Biochemist: What is the target?

Structural biologist: Csm2, a CRISPR system Cms protein from Chloroflexota. The site is a largely helical surface with adjoining loops, and the binder is an antibody Fv.

Biochemist: Here is the target sequence: MKMANAQPFDLQQIDRIIREGHPETLVEVSRELGERLARGGLTTHQLRNLYGEIRRIMMEVEQAEAEASGGSSKLSPRVWWRILLLKPRMAYQASRIQRRDNPMLLLKEVLERAIDQIQEDSKRFHRFVDFVEAILAYHRYYQEGRQG

And the starting antibody, numbered sequentially along each chain: VH: EVKLHQSGAELVNPGASVKISCKAPGYLFGTSPTEWVKQRPGHGLEWIGEIQPSTNVTNYNEKFKDKATFTADTSSNTAYMQLSSLTSDDSAVYYCAKDNFVYWGQGTTVTVSS VL: DIELTQSPSSMYASLGERVTITCKASQDIEDQVNWFQQKPGKSPKTLIYHADWLMDGVPSRFSGSGSGQDYSLIISSLEFEDMGIYYCLQSDLYPVTFGGGTKLELK

Modelled complex:
């Protein structure tokens, strides 16, 4: 069954993904967003540039987790600083599209809400990365499905 | 199916104001601008402007910037357009649209009596 | 403002006929063209998004094509339910503008 899932998401559903760790919401929202971004013409290259920085941050988080005793889920101030800097990076990427129809702006609004919910918690950052990866996966699915 | 619901028809006196509402599903309300469009016989369709509810950023067609005012209420997922100083030229069907004109409301007929 | 010129302004066509409606923009609009259908007394129904993306629930006989300044809506085999007025719109630059419409009537 093709996604018959006109189930609406709202920005509060992003809180359920990041703060609450609700996997069904992650899948549903990432699918709907992925389709809207693909229909709006956002390229895989634009998404990959953002994801590259996210992946580098995740490697640093994973290394810190491997070195810790496992008692704390708090992100270091340096890591948290890098996560917050994703916001101006997205703003810069959105500004490069000087047209009214700007799908990067839609992505920016969603991901900024998601970042706000991380609140220096490494488990929530893992969920944020899962969410971005799911968006990328569905974006590619709809981009290629349109061809054929 | 996605439904945008607009407020009902209005019969109003010249010089008055009217406020039209457009309710959208939550996922659509906060993640796309609400667009407003005027349709009259002989004048085609005209874009009035838009409001992005998540930021309250507005963009008005210059033709309508002194006629229309947009607001949004995130608690009810409802956007509003107020038309002021009504004249017979304002008699029209007014549509809202969402998701870059993918979804359209049912329209609101405004009739300015003479 | 970007001017959209639709052609023809009206036409008669027979059931089963291939119908082509064109929309020419006064400048490059980067495929930011939607096509919608409006029946008398009804709200617009979007058929094609961004030049060639067929919307869910729209019959496969509809398609869109074009680039730059020149765009087309194609109905491969006309059906009775396709009568109505067809519009293009550009959403690339402010202000958003609309074509003048094409009235499609049964011959």
């Amino acid at each position: 069954m093709k996604m018959a899932n006109a189930q609406p998401f709202d920005l509060q559903q992003i809180d359920r993904i990041i703060r609450e760790g609700h996997p069904e919401t992650l899948v549903e929202v990432s699918r709907e967003l992925g389709e809207r971004l693909a229909r709006g013409g956002l390229t895989t290259h634009q998404l990959r540039n953002l994801y590259g920085e996210i992946r580098r941050i995740m490697m640093e988080v994973e290394q810190a987790e491997a070195e810790a005793s496992g008692g704390s889920s708090k992100l270091s101030p340096r890591v948290w600083w890098r996560i917050l800097l994703l916001k101006p990076r997205m703003a810069y990427q959105a500004s490069r599209i000087q047209r009214r129809d700007n799908p990067m702006l839609l992505l920016k609004e969603v991901l900024e809400r998601a970042i706000d919910q991380i609140q220096e918690d490494s488990k929530r950052f893992h969920r944020f990365v899962d969410f971005v990866e799911a968006i990328l996966a569905y974006h590619r699915y709809y981009q290629e499905g349109r061809q054929g | 199916e996605v439904k945008l619901h607009q407020s009902g028809a209005e019969l109003v006196n010249p010089g008055a104001s009217v406020k039209i509402s457009c309710k959208a599903p939550g996922y659509l309300f906060g993640t796309s601008p609400t667009e407003w469009v005027k349709q009259r016989p002989g004048h085609g369709l005209e874009w009035i402007g838009e409001i992005q509810p998540s930021t309250n950023v507005t963009n008005y067609n210059e033709k309508f910037k002194d006629k229309a005012t947009f607001t949004a209420d995130t608690s009810s997922n409802t956007a509003y357009m107020q038309l002021s100083s009504l004249t017979s030229d304002d008699s029209a069907v007014y549509y809202c649209a969402k998701d870059n004109f993918v979804y359209w409301g049912q329209g609101t007929t405004v009739t300015v009596s003479s | 403002d970007i001017e959209l010129t639709q052609s023809p302004s009206s036409m008669y066509a027979s059931l089963g006929e291939r119908v082509t409606i064109t929309c020419k923009a006064s400048q490059d609009i980067e495929d930011q063209v939607n096509w919608f259908q409006q029946k008398p007394g009804k709200s617009p129904k979007t058929l094609i998004y961004h030049a060639d993306w067929l919307m869910d629930g729209v019959p496969s006989r509809f398609s869109g094509s074009g680039s730059g300044q020149d765009y087309s809506l194609i109905i491969s085999s006309l059906e009775f339910e396709d009568m109505g007025i067809y519009y293009c719109l550009q959403s690339d630059l402010y202000p958003v503008t609309f074509g003048g419409g094409t009235k499609l009537e049964l011959k």

Structural biologist: Every structure and binding change we discuss is computed, not measured. The starting design has no reliable pose.

Biochemist: Does heavy-chain threonine 31 to serine, in CDR-H1, make a weaker binder?

Structural biologist: Yes, it is predicted to be weaker, so threonine stays. Neither version docks convincingly, which leaves the comparison uncertain and no contacts to explain it.

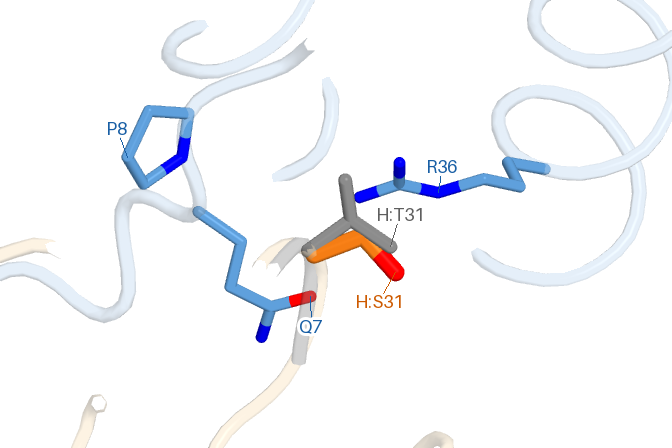
Heavy-chain threonine 31 to serine, overlaid near target Gln7, Pro8 and Arg36, with the old side chain gray, the new one orange and target residues blue. Throughout, dashed lines are the polar contacts of just the one model drawn; the description keeps to bonds found in a majority of the models.

Biochemist: Would heavy-chain threonine 31 to leucine improve our hit?

Structural biologist: Yes, a predicted improvement, and it becomes the baseline. A credible pose appears, with leucine against target Phe9, Leu11 and Leu106. That greasy patch probably suits a larger hydrophobic side chain better than small, polar threonine or serine.

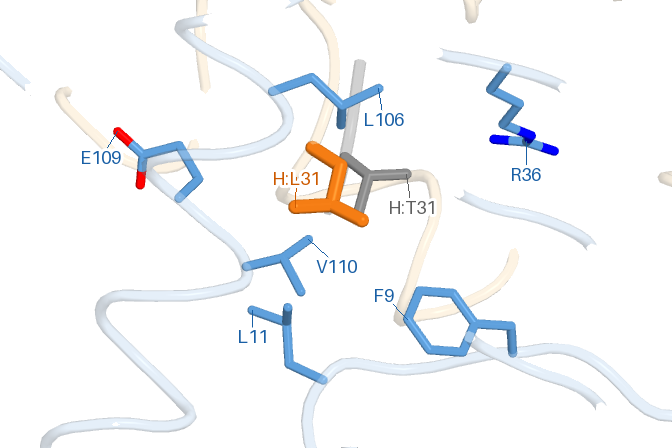
Heavy-chain threonine 31 to leucine, with target Phe9, Leu11 and Leu106.

Biochemist: Does heavy-chain tyrosine 27 to serine tighten or loosen the modelled complex?

Structural biologist: It tightens it, and we carry it forward. This CDR-H1 tyrosine lies against target Pro8, Phe9, Asp10 and Arg36, hydrogen bonding to the arginine. Serine keeps the first three and gives up Arg36, so the contacts don't explain the gain.

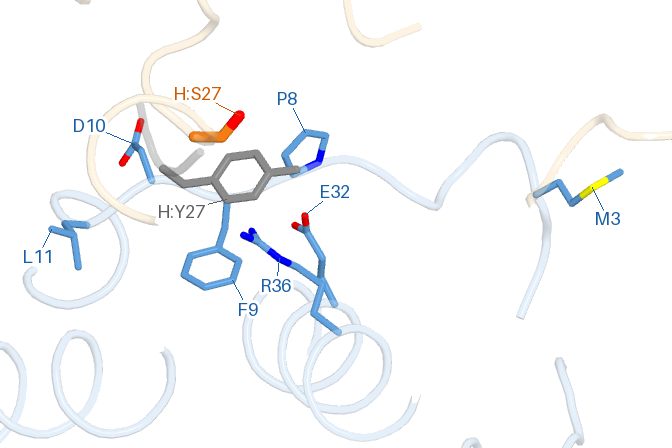
Heavy-chain tyrosine 27 to serine, with target Pro8, Phe9, Asp10 and Arg36.

Biochemist: Is the candidate with light-chain serine 91 to tyrosine, in CDR-L3, any weaker?

Structural biologist: Much weaker, by prediction, so we keep serine, which only grazes target Arg100 and Asp101. Tyrosine gains a backbone hydrogen bond to Arg100 and rests on Asp101, but the pose moves. Heavy-chain Ser27 leaves target Asp10, light-chain Gln32 leaves target Arg99, and light-chain Tyr49 loses its hydrogen bond to Asp101. The ring may be too bulky here.

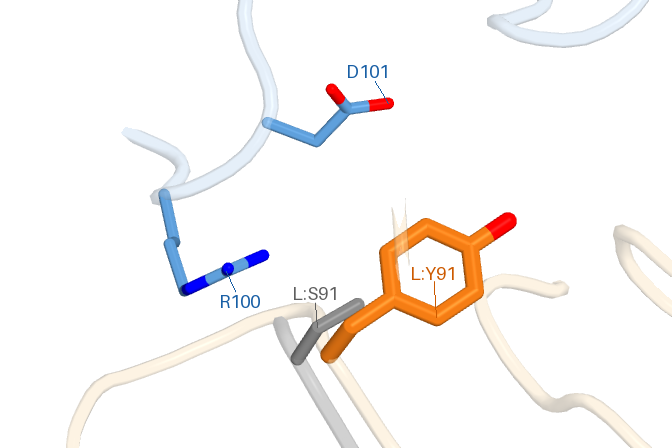
Light-chain serine 91 to tyrosine, with target Arg100 and Asp101.

Biochemist: Would we gain by combining heavy-chain serine 27 to tyrosine, leucine 31 to glycine and aspartate 99 to tyrosine with light-chain aspartate 92 to tyrosine?

Structural biologist: No, that is a large predicted setback, with no dependable pose, and the baseline stands. It removes the hydrophobic side chain of heavy-chain Leu31 and the salt bridges from heavy-chain Asp99 to target Arg36 and Arg39. Both are plausible causes, but no single mutation can be blamed.

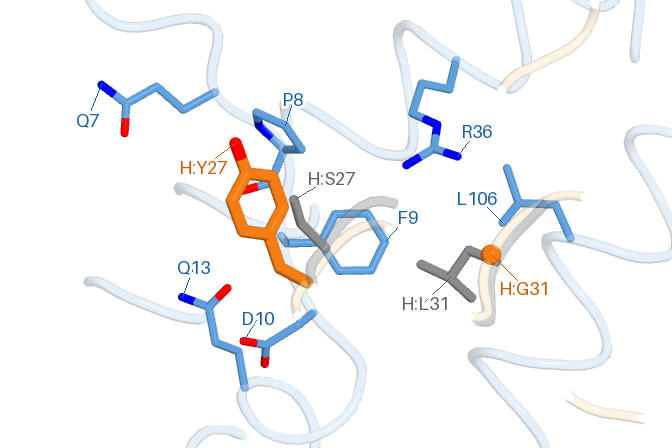
Heavy-chain serine 27 to tyrosine and leucine 31 to glycine, overlaid near target Phe9, Asp10 and Leu106.

Biochemist: What happens to the complex with heavy-chain serine 27 to aspartate, leucine 31 to lysine and aspartate 99 to arginine, plus light-chain valine 96 to tryptophan?

Structural biologist: It loosens greatly in the model and has no trustworthy pose, so we keep none of them. On the baseline pose, lysine would bring charge to a hydrophobic patch, arginine would face target Arg36 and Arg39, and tryptophan might crowd target Arg100, where the valine rests. Their effects can't be separated.

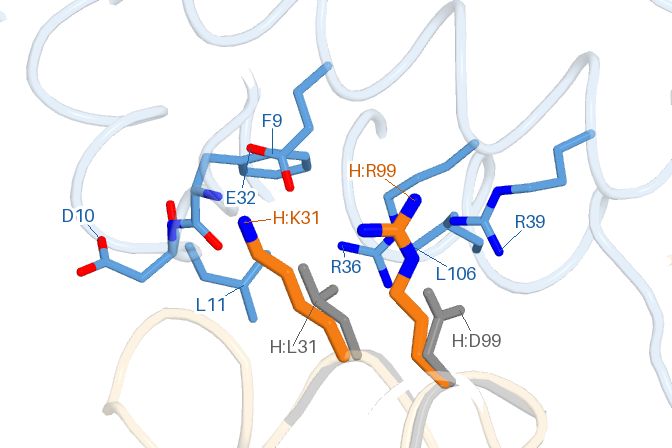
Heavy-chain leucine 31 to lysine and aspartate 99 to arginine, overlaid near target Phe9, Leu106, Arg36 and Arg39.

Biochemist: Is binding weaker with heavy-chain phenylalanine 101 to isoleucine alongside light-chain serine 91 to asparagine, leucine 93 to isoleucine and valine 96 to tyrosine?

Structural biologist: Yes, it is predicted to be far weaker, and the baseline holds. All the original residues border target Arg100, light-chain Val96 most firmly. Reshaping those surroundings at once may leave the arginine no room, though without a reliable pose that is conjecture.

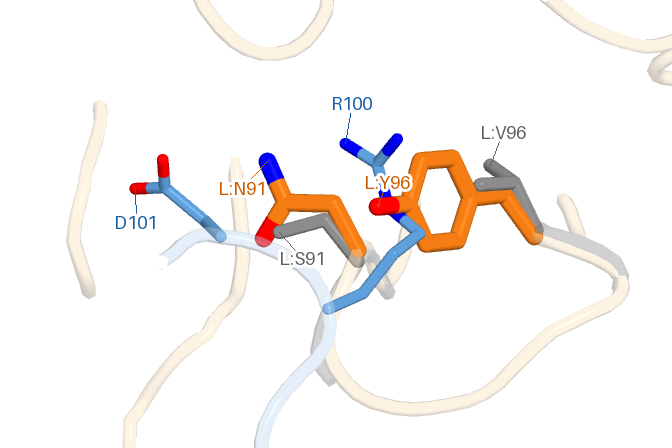
Light-chain valine 96 to tyrosine and serine 91 to asparagine, overlaid near target Arg100 and Asp101.

Biochemist: Would heavy-chain glutamine 52 to lysine, in CDR-H2, be an improvement?

Structural biologist: Yes, in the prediction, and it joins the baseline. Glutamine has no lasting partner, whereas lysine forms a salt bridge with target Glu109, the likely source of the gain. The pose also shifts. Heavy-chain Gly30 and Leu31 gain backbone hydrogen bonds to target Asp10, and heavy-chain Thr74 meets target Pro8. Meanwhile heavy-chain Ser27 loses its packing on Pro8 and Asp10, and Leu31 comes off target Phe9.

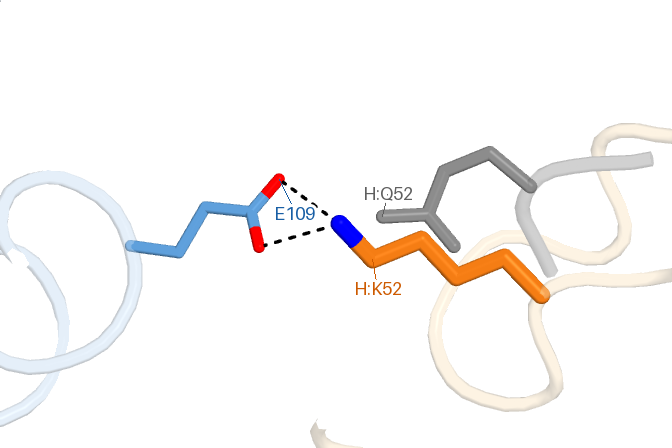
Heavy-chain glutamine 52 to lysine, with target Glu109.

Biochemist: Does heavy-chain aspartate 99 to tyrosine alone, in CDR-H3, tighten or loosen things?

Structural biologist: It loosens the computed complex sharply, so aspartate stays. Tyrosine still leans on target Arg36, but the salt bridges to Arg36 and Arg39 disappear, as does the hydrogen bond from light-chain His50 to the Arg39 backbone. Packing apparently can't replace a negative charge beside these arginines.

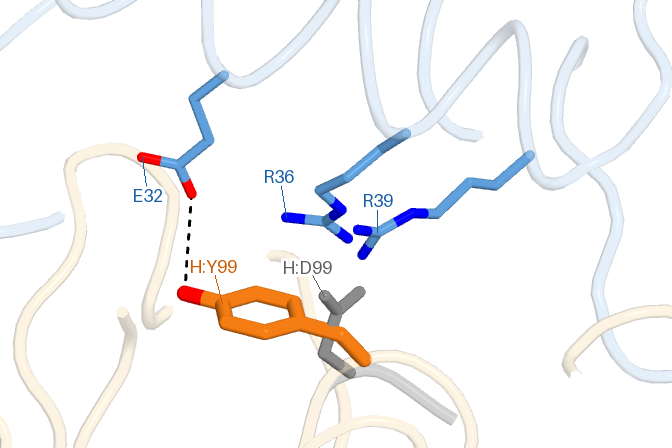
Heavy-chain aspartate 99 to tyrosine, with target Glu32, Arg36 and Arg39.

Biochemist: Does heavy-chain glycine 26 to serine weaken binding?

Structural biologist: Yes, the model has it weaker, and we keep glycine. It brushes target Phe9 and Asp10, while serine brushes only Asp10, and heavy-chain Thr74 loses target Pro8. Glycine may permit a CDR-H1 backbone shape that serine disfavors.

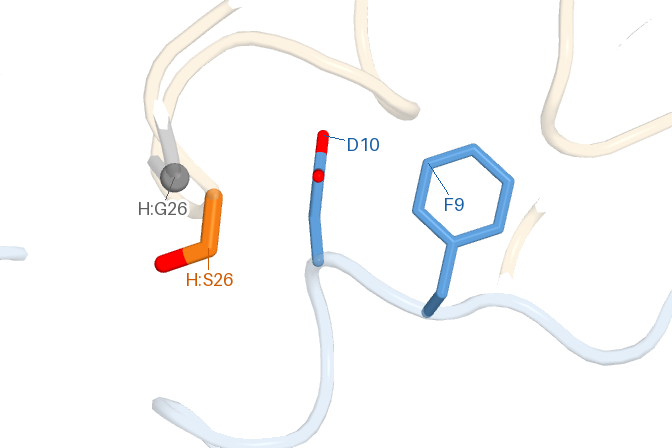
Heavy-chain glycine 26 to serine, with target Phe9 and Asp10.

Biochemist: Would we do better with heavy-chain serine 27 to tyrosine, leucine 28 to phenylalanine and proline 33 to lysine, together with light-chain serine 91 to glycine?

Structural biologist: Yes, a predicted improvement, and the whole set enters the baseline. Where heavy-chain Ser27 barely reaches the target, tyrosine covers Phe9, Gln13, Glu28, Val29 and Glu32 and hydrogen bonds to Glu28. Heavy-chain Leu28 has no steady contact, but phenylalanine nestles against target Val29, Glu32, Leu33, Arg36 and Val110.

Heavy-chain Lys33, unlike the proline, engages the target, hydrogen bonding to the Arg100 backbone despite their like charges. Light-chain Gly91 bonds to Arg100 through its own backbone, while heavy-chain Asn100 loses a hydrogen bond to target Asp101. No mutation gets sole credit. Serine beats tyrosine at heavy-chain 27 in the earlier pose, so the ring's value probably depends on its surroundings.

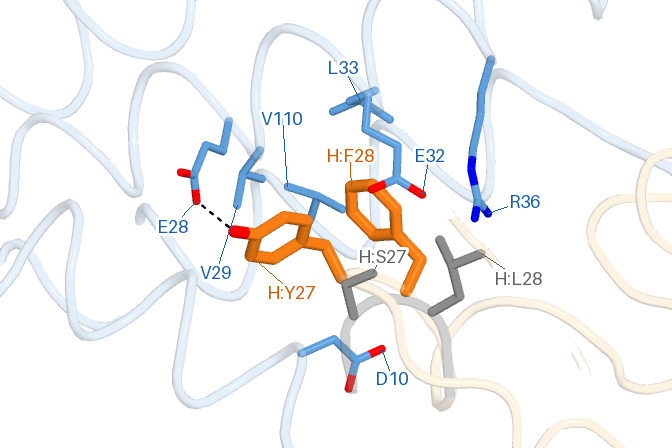
Heavy-chain serine 27 to tyrosine and leucine 28 to phenylalanine, with target Glu28, Val29, Glu32, Leu33, Arg36 and Val110.

Biochemist: Does heavy-chain glutamate 35 to arginine make the complex tighter or looser?

Structural biologist: Far looser in the model, with no convincing pose, so glutamate remains. It forms a salt bridge with target Arg100, and reversing the charge presumably turns attraction into repulsion.

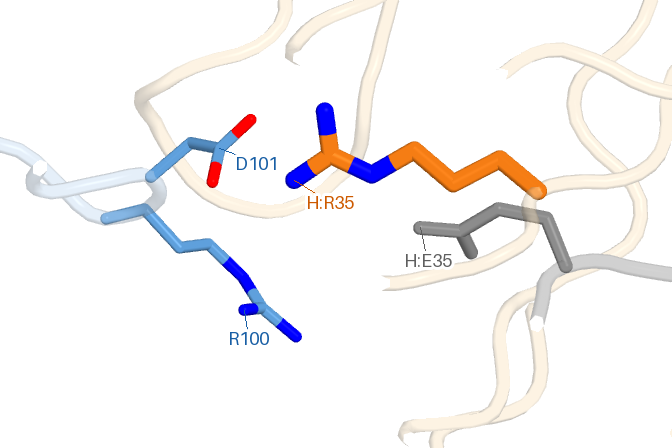
Heavy-chain glutamate 35 to arginine, with target Arg100 and Asp101.

Biochemist: Is light-chain leucine 93 to aspartate a weaker candidate?

Structural biologist: Not weaker, just about equivalent by prediction, and leucine stays. Either residue only skims target Arg100, so this side chain seems peripheral. A new hydrogen bond from light-chain Gln32 to target Arg99 brings no clear benefit.

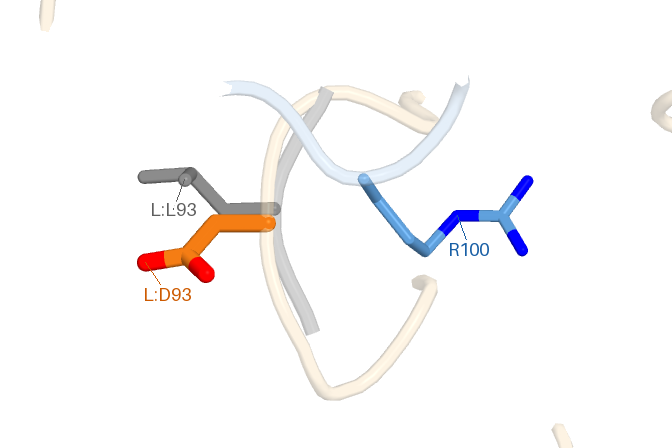
Light-chain leucine 93 to aspartate, with target Arg100.

Biochemist: Would heavy-chain glycine 30 to threonine improve on the baseline?

Structural biologist: No, it is predicted to be a lateral change, and we keep glycine. Threonine retains the backbone hydrogen bond to target Asp10, adds one from its side chain, and packs against Pro8 and Asp10. Heavy-chain Phe29 also gains a backbone bond to Asp10, and heavy-chain Leu31 reaches target Leu11. Why these extra contacts yield nothing is unclear.

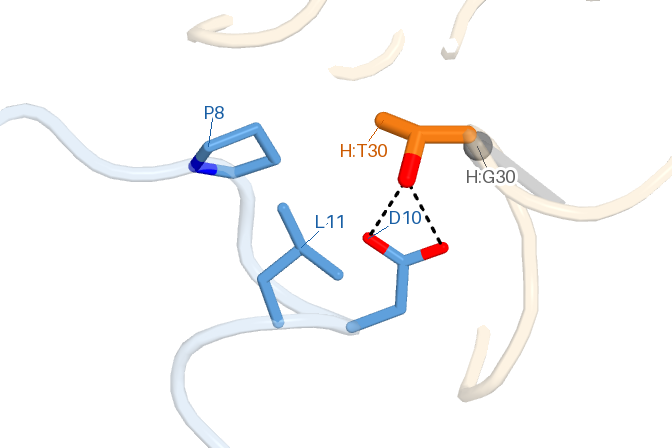
Heavy-chain glycine 30 to threonine, with target Pro8, Asp10 and Leu11.

Biochemist: Does light-chain aspartate 92 to leucine tighten or loosen the complex?

Structural biologist: Neither; the modelled binding is about unchanged, so aspartate stays. Both make the same backbone-to-backbone hydrogen bond with target Arg100, which may be what matters here. Leucine adds contact with target Arg99, light-chain Glu30 forms a salt bridge with that arginine, and heavy-chain Ser32 hydrogen bonds to target Arg36, all without net gain.

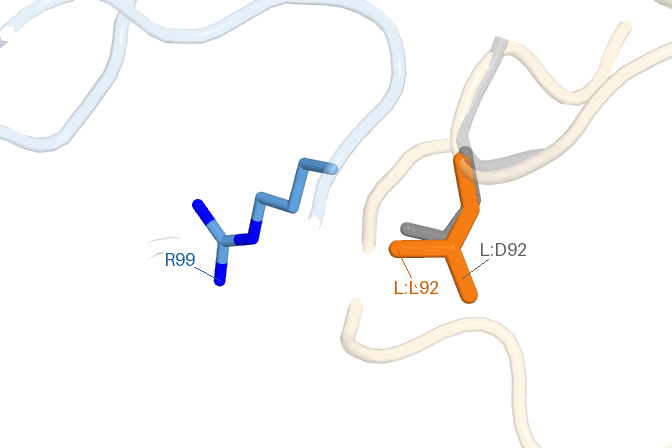
Light-chain aspartate 92 to leucine, with target Arg99.

Biochemist: Which design is best overall?

Structural biologist: The one with heavy-chain Phe28, Leu31, Lys33 and Lys52 and light-chain Gly91, with heavy-chain Tyr27 restored. It has a confident modelled interface and is predicted to bind far better than the start.

Its sequence is: VH: EVKLHQSGAELVNPGASVKISCKAPGYFFGLSKTEWVKQRPGHGLEWIGEIKPSTNVTNYNEKFKDKATFTADTSSNTAYMQLSSLTSDDSAVYYCAKDNFVYWGQGTTVTVSS VL: DIELTQSPSSMYASLGERVTITCKASQDIEDQVNWFQQKPGKSPKTLIYHADWLMDGVPSRFSGSGSGQDYSLIISSLEFEDMGIYYCLQGDLYPVTFGGGTKLELK

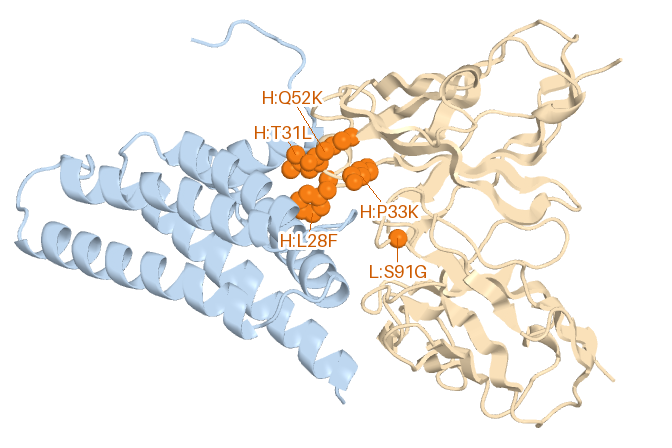
The final complex, with the target pale blue, the binder pale orange and side chains that differ from the start as orange spheres.

Biochemist: So what does this target want from a binder?

Structural biologist: The predictions favor hydrophobic bulk in CDR-H1: aromatics at heavy-chain 27 and 28, supported only as part of a set, and leucine at 31, which ends up against target Glu109 and Val110. They favor complementary charges too, with heavy-chain Lys52 facing target Glu109, heavy-chain Asp99 facing Arg36 and Arg39, and heavy-chain Glu35 and Glu50 holding Arg100.

Light-chain Gly91 and Asp92 bind Arg100 through their backbones, while light-chain Tyr94 and Val96 pack against it. Light-chain Trp53 covers target Ala38, Arg39, Tyr142 and Arg146, though no candidate tests it.

The predictions argue against losing the acids at heavy-chain 35 and 99, putting a bulky ring at light-chain 91, or placing serine at heavy-chain 26 or 31. Heavy-chain 30 and light-chain 92 and 93 tolerate the substitutions tried, but extra contacts there bring no predicted gain.